Side-chain swaps in a minibinder against a DUF4926 domain-containing protein

Target, the DUF4926 domain-containing protein: MTEAVIARSTALQPTSTKVVADWNALMPGDFVTVLESYTVPHSGWIDDLTEDGRIVWLVLAFGGGRRMFFREDGDIITVEVP

Starting binder: SDEETLAWALAILAALAAEGAPLTESVVLRILADHGVDASDVEVTPGSPYVFRFERDGNTFRYVIRGDRVYLAARINGRRSSFAKRLARQ

Predicted complex (target, then binder):
């Protein structure tokens, strides 16, 4: 759909990356990036998460499958905000 | 070998998934004990999910029970892997 491309280009609003301090603030369907061991980014959609913020499950973009991440492993989750 | 270690952890995952009784704390600890994991070495976090964590030979293993699935998250020789199996319906 060309309208979506046009709308994106006309927005011209910069986005910023925010670190998600509390994982329980995430919602299923949110698009996030997980920085594994500070070296390997994994982007995808939140599929499930625990209420206490200990575990998230992502469906990874580009056919990467479904993956589980533990907060105790120290990985960083970021989101893009307008 | 790391392959044998992973095969052992996957055998536990399969046993948990095939268990016909509800995966209560005592049932999980029994299955772990049957595979050589002393219950006193297991860190248990109750709830939804139930999480069973232990270390062996410098490797970390986590079994997670949530909904109709059981998961294995393993760190073996520094490399992470994860697996899931659907629980037998009861």
């Amino acid at each position: 759909m060309t309208e979506a491309v046009i709308a994106r280009s006309t927005a011209l609003q910069p986005t910023s990356t925010k670190v998600v301090a509390d994982w329980n603030a995430l919602m299923p369907g949110d698009f996030v990036t997980v920085l594994e061991s500070y070296t390997v980014p994994h982007s995808g959609w939140i599929d499930d998460l625990t209420e206490d913020g200990r575990i998230v499950w992502l469906v990874l973009a580009f056919g990467g499958g479904r993956r589980m991440f533990f907060r105790e492993d120290g990985d960083i989750i970021t989101v893009e905000v307008p | 070998s790391d392959e044998e270690t992973l095969a052992w952890a996957l055998a536990i995952l399969a046993a948990l998934a095939a268990e016909g009784a509800p995966l209560t704390e005592s049932v999980v600890l029994r299955i772990l004990a049957d595979h050589g994991v002393d219950a006193s070495d297991v860190e248990v976090t109750p709830g939804s999910p139930y999480v069973f964590r232990f270390e062996r030979d410098g490797n970390t293993f986590r079994y997670v029970i949530r909904g109709d699935r059981v998961y294995l998250a393993a760190r073996i020789n520094g490399r992470r892997s994860s697996f899931a199996k659907r629980l037998a319906r009861q």

All structures and binding effects described here were computed, and none was measured.

1. The V64D mutant was examined for predicted binding, and the result was a large loss relative to the parent sequence. V64, on the binder's third strand, had rested against target I55 and F70, and with aspartate no reliable complex emerged. Burying a charge against those hydrophobic side chains was probably too costly.

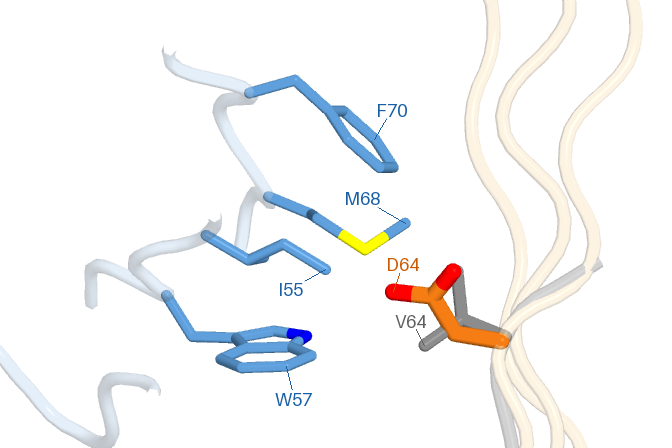
V64D laid onto the earlier design's pose, with the old side chain gray, the new one orange and target I55, W57, M68 and F70 blue. Throughout, dashed lines are the polar contacts of just the one model drawn; some don't hold up in repeat predictions, and the text doesn't count them.

2. The R62H mutant fell far below the parent sequence in modelled binding. The arginine, also on strand 3, had lain against target F70 and formed salt bridges with E72 and D73. Histidine, shorter and mostly neutral, presumably could not do both jobs, and the binder's placement became uncertain.

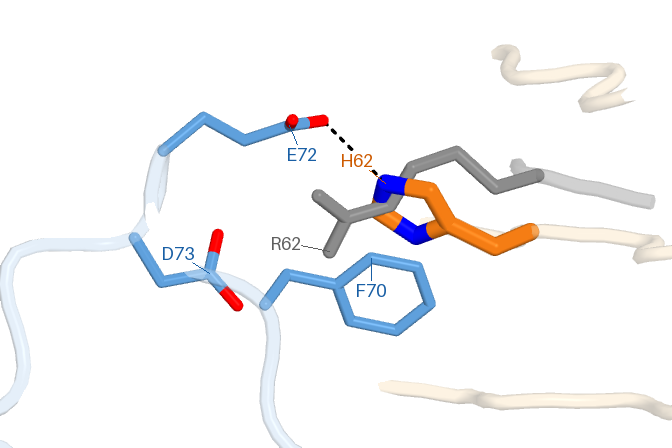
R62H, with target F70, E72 and D73.

3. Carrying Y71L, the binder was predicted to be severely impaired relative to the parent sequence. On strand 4, Y71 had contacted target W57 and M68 and hydrogen-bonded to target R66. Leucine offered neither a flat ring nor a hydroxyl, which may be why it gave no dependable binding mode.

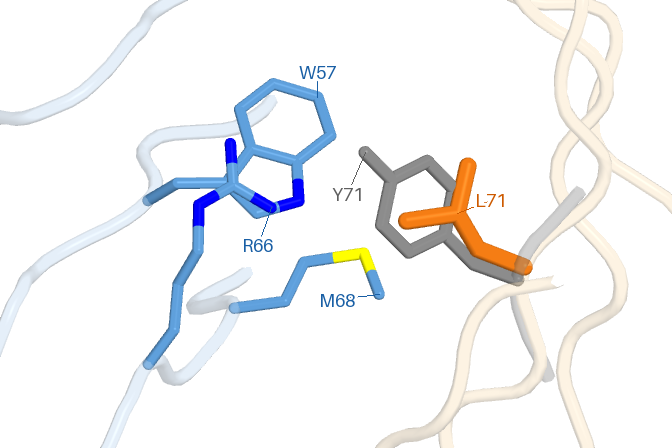
Y71L, with target W57, R66 and M68.

4. For R62W, the computed result was a large loss of binding against the parent sequence. The mutant could not be placed with confidence. Tryptophan might in principle have covered target F70, but it had no charge to replace the arginine's pairing with target E72 and D73.

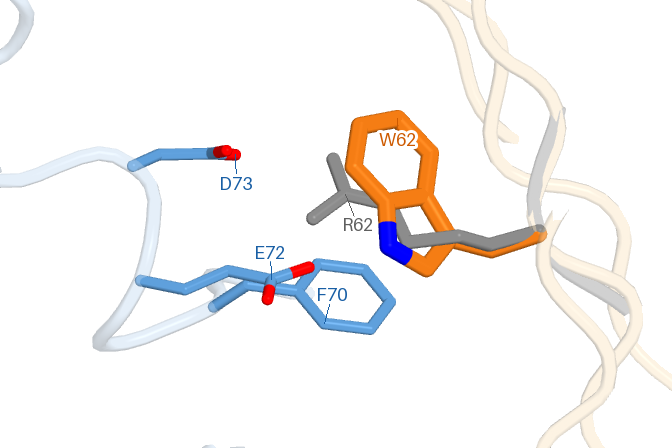
R62W laid onto the earlier design's pose, beside target F70, E72 and D73.

5. The R62Y mutant greatly underperformed the parent sequence in predicted binding. Again an aromatic ring replaced the salt-bridging arginine, and again no convincing complex formed. I took this to mean that a ring alone was a poor match for the acidic patch beside target F70.

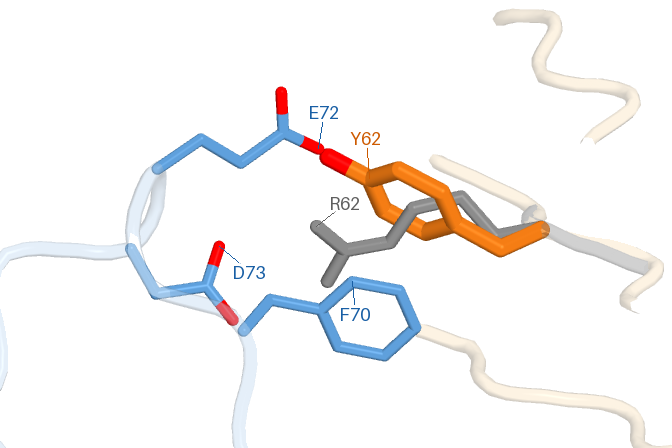
R62Y laid onto the earlier design's pose, beside target F70, E72 and D73.

6. With V64S, the binder was expected to bind far more weakly than the parent sequence. Its position on the target was unresolved. Since serine is neutral, charge could not be the whole problem at this position, and target I55 and F70 seemed to need the nonpolar surface that valine had supplied.

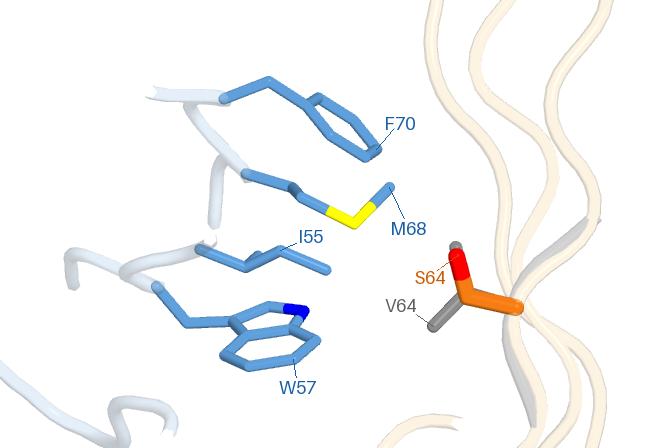
V64S laid onto the earlier design's pose, beside target I55, W57, M68 and F70.

7. The S48D swap gave a gain in predicted binding over the parent sequence. Neither serine nor aspartate at this binder loop position made a lasting contact with the target, so the contacts did not explain the gain. An effect on the loop's shape was one possibility. S48D was carried forward into the parent sequence.

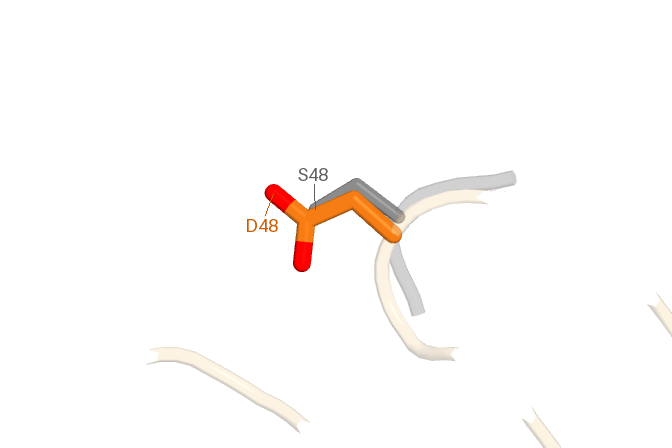
S48D, with no target residue close enough to be drawn.

8. The R66K mutant trailed the new parent sequence by a wide margin in computed binding. From strand 3, binder R66 had formed a salt bridge with target D48, hydrogen-bonded to the backbone of target L49 and leaned on W57. Lysine kept only the W57 contact. Positive charge was apparently insufficient without the reach and hydrogen-bonding geometry of the guanidinium group.

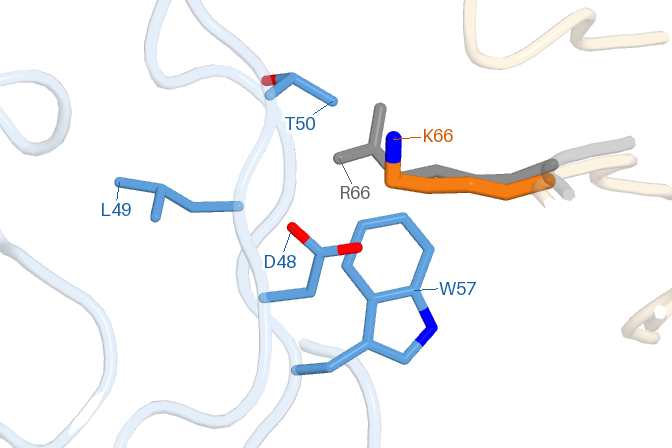
Binder R66K, with target D48, L49, T50 and W57.

9. Carrying R62P, the binder was much poorer than the parent sequence in modelled binding. The arginine had packed against target F70 and E72 and paired with E72 and D73, whereas proline yielded no trustworthy complex. Besides removing the charge, it took away a backbone NH and may have distorted the strand.

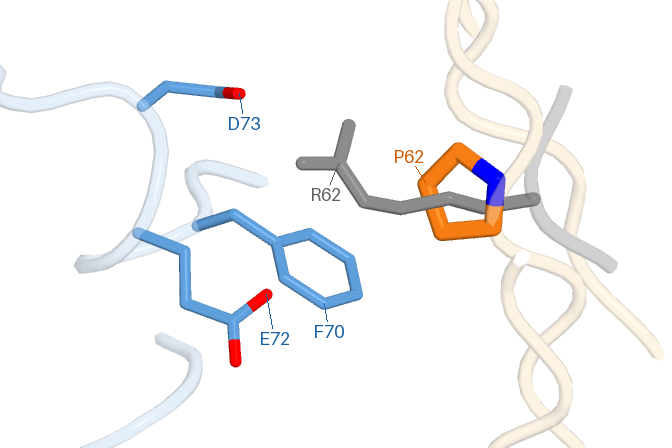
R62P, with target F70, E72 and D73.

10. For R66H, the prediction was a loss of binding relative to the parent sequence. Histidine stayed against target W57 and hydrogen-bonded to target D48, probably a weaker substitute for the salt bridge and the bond to the L49 backbone. Elsewhere, binder P49 gained packing against target R54 and I55, while binder R53 lost its salt bridge to target E72.

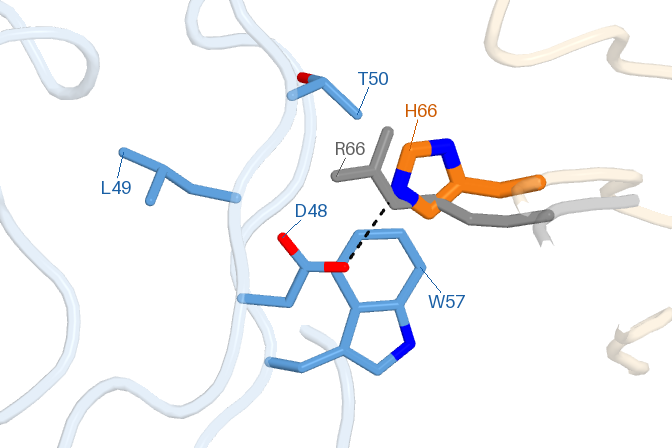
Binder R66H, with target D48, L49, T50 and W57.

11. The R62A mutant's predicted binding fell far short of the parent sequence's. A methyl group could hardly replace the arginine's contacts with target F70, E72 and D73, and no clear docking arrangement remained. This suggested that the aromatic swaps had suffered from the missing arginine, beyond any crowding they caused.

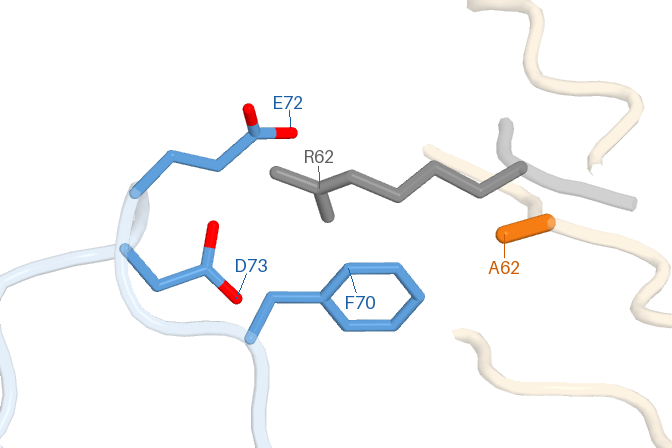
R62A, with target F70, E72 and D73.

12. With Y71M, the binder was impaired in computed binding compared with the parent sequence. Methionine preserved the packing against target W57 and M68 but not the hydrogen bond to target R66. The binder's own R66 also lost its bond to the target L49 backbone, hinting that the tyrosine helped position its neighbour.

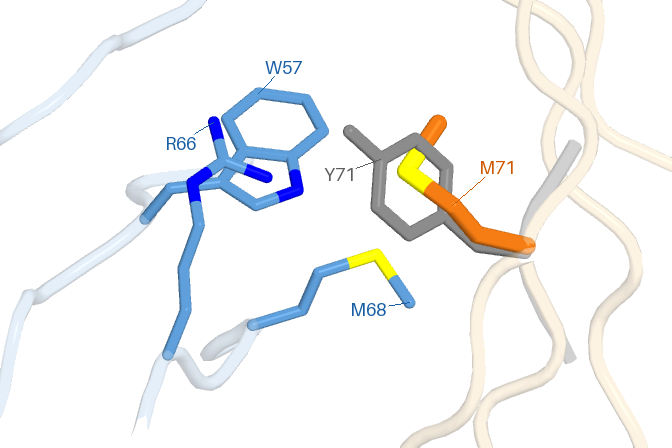
Y71M, with target W57, R66 and M68.

13. Y71L was examined again, now alongside S48D, and the result was a large predicted loss against the parent sequence. With the tyrosine's contacts to target W57, M68 and R66 removed, the complex was once more poorly defined. Branched leucine perhaps fitted this surface less readily than flexible methionine.

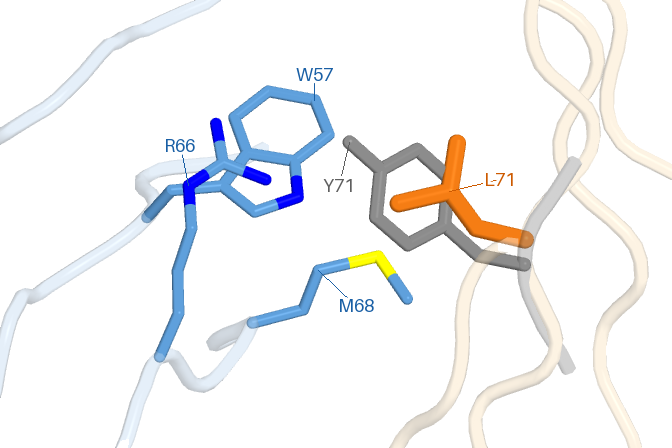
Y71L, with target W57, R66 and M68.

14. The R75E mutant roughly matched the parent sequence in modelled binding. R75, on the binder's fourth strand, had only grazed target D73, and glutamate made no persistent contact. The position seemed peripheral enough to tolerate even a charge reversal. The swap was not kept.

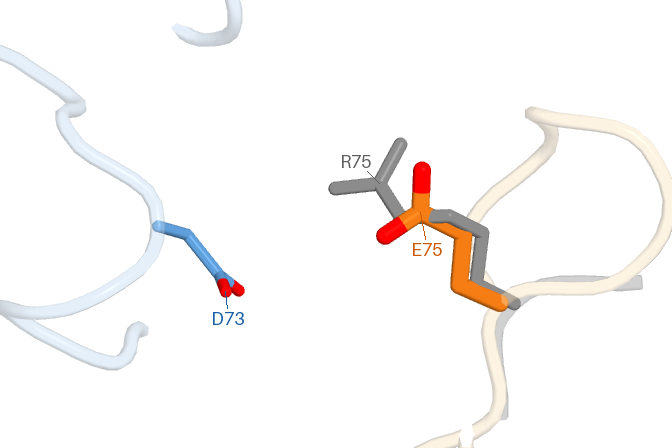
R75E, with target D73.

15. Carrying R66V, the binder was expected to bind less well than the parent sequence. Valine still touched target W57 but lost the polar links to target D48 and L49. Binder R53 and Y71 also lost their bonds to target E72 and R66, respectively. New packing, of binder P49 on target R54 and I55 and of binder S82 on target M68, may have softened the loss, since the contacts at position 66 alone did not explain why valine fared better than lysine.

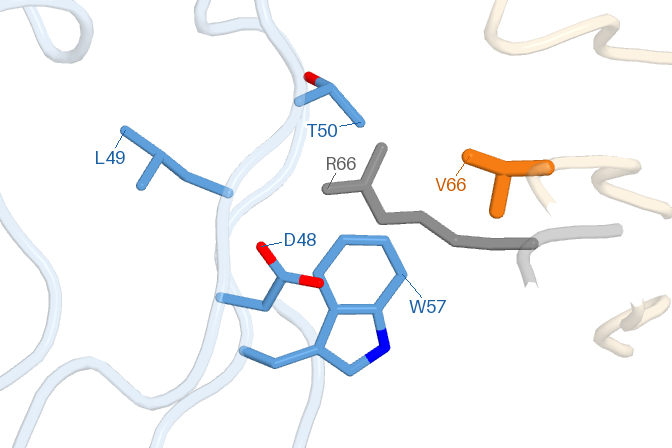
Binder R66V, with target D48, L49, T50 and W57.

16. The R66E swap produced a steep drop in predicted binding from the parent sequence. It put a negative charge where arginine had engaged target D48 and the L49 backbone. Repulsion from that aspartate was a likely reason why the binder found no settled position.

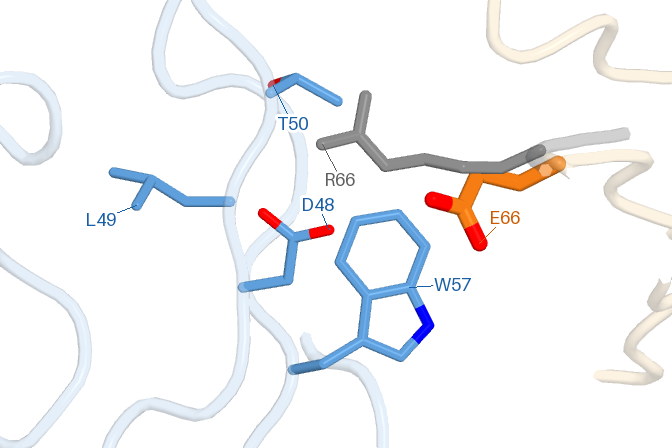
Binder R66E, with target D48, L49, T50 and W57.

17. The S82Q mutant far outperformed the parent sequence in computed binding. On strand 5, serine had scarcely reached target R67. Glutamine lay against both R67 and M68 and hydrogen-bonded to the M68 backbone, its extra length apparently bringing an amide within range of the target strand. S82Q joined S48D in the parent sequence.

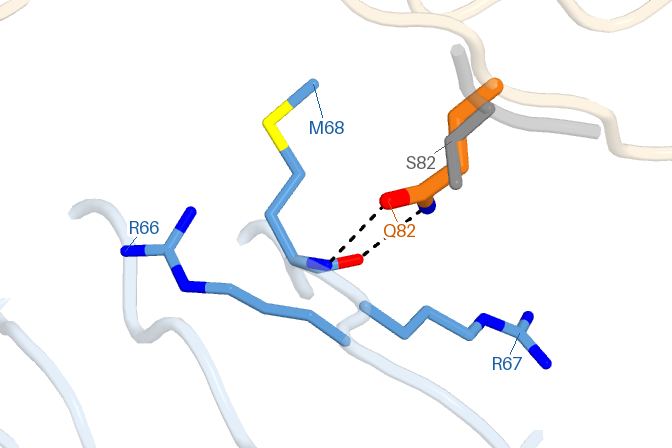
S82Q, with target R66, R67 and M68.

18. With Q82I, predicted binding was much weaker than for the updated parent sequence. Isoleucine retained contact with target R67 and M68, but its side chain could not bond to the M68 backbone. That pointed to the hydrogen bond as glutamine's main contribution, although the branched shape may also have mattered.

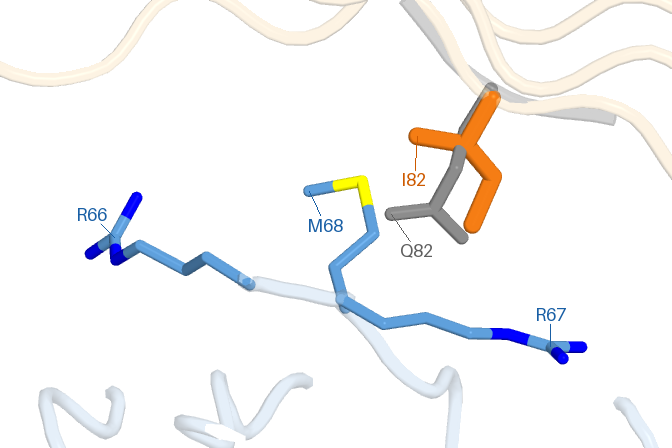
Q82I, with target R66, R67 and M68.

19. For R80M, the modelled result was approximate parity in binding with the parent sequence. On strand 5, R80 had packed against target E36 and formed salt bridges with E36 and D75, but sat near the positive target R67. Methionine packed against R67 instead. Binder R75 picked up a salt bridge to target E36 while itself approaching R67, and binder E43 came near the like-charged target E72. These changes plausibly cancelled out, and R80 was retained.

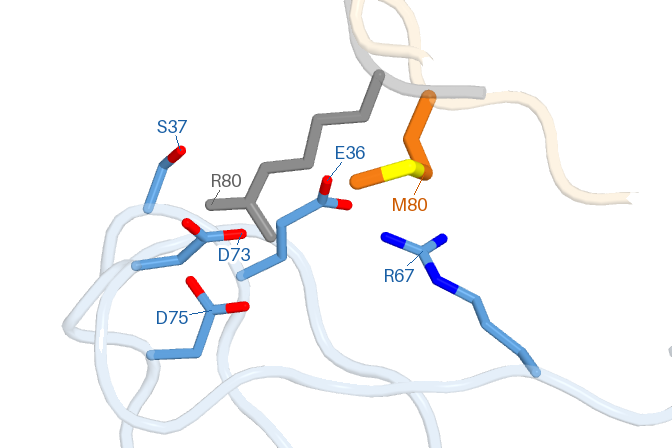
R80M, with target E36, S37, R67, D73 and D75.

The best design overall carried S48D and S82Q. It was predicted to bind far better than the starting binder, with a confidently modelled interface.

Final binder: SDEETLAWALAILAALAAEGAPLTESVVLRILADHGVDASDVEVTPGDPYVFRFERDGNTFRYVIRGDRVYLAARINGRRSQFAKRLARQ

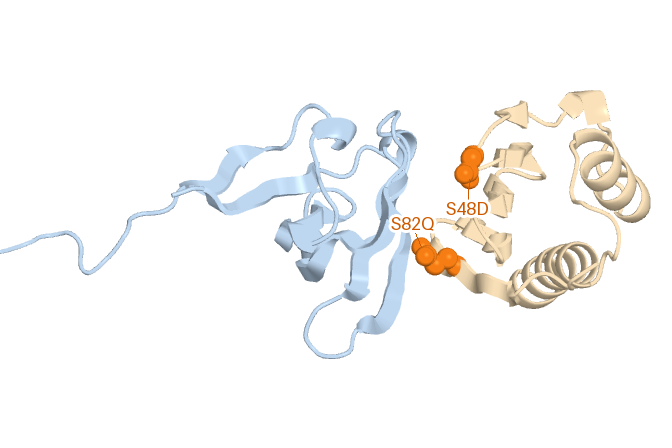
The final complex, with the target pale blue, the binder pale orange and the side chains from S48D and S82Q as orange spheres.

The predictions favored a binder sheet that covered the target's hydrophobic I55, W57, M68 and F70 and made specific polar contacts around them. Binder V64 and Y71 supplied much of that cover, with the untested A73 also against F70. Position 64 appeared to need a nonpolar side chain, and position 71 did best with tyrosine, which both packed and hydrogen-bonded. Arginine was preferred at binder 62, facing target E72 and D73, and at binder 66, facing target D48 and the L49 backbone. Glutamine was favored at binder 82, where it reached the target M68 backbone, and aspartate at binder 48, for reasons the contacts left open.

The predictions argued against aspartate or serine at binder 64, aliphatic replacements at 71, and packing without the hydrogen bond at 82. They disfavored every replacement tried for R62 and R66, even lysine at 66. Binder positions 75 and 80 each tolerated the swap tested, so a salt bridge alone did not mark a residue as essential. The arginines that mattered most combined charge pairing with packing against a target aromatic ring.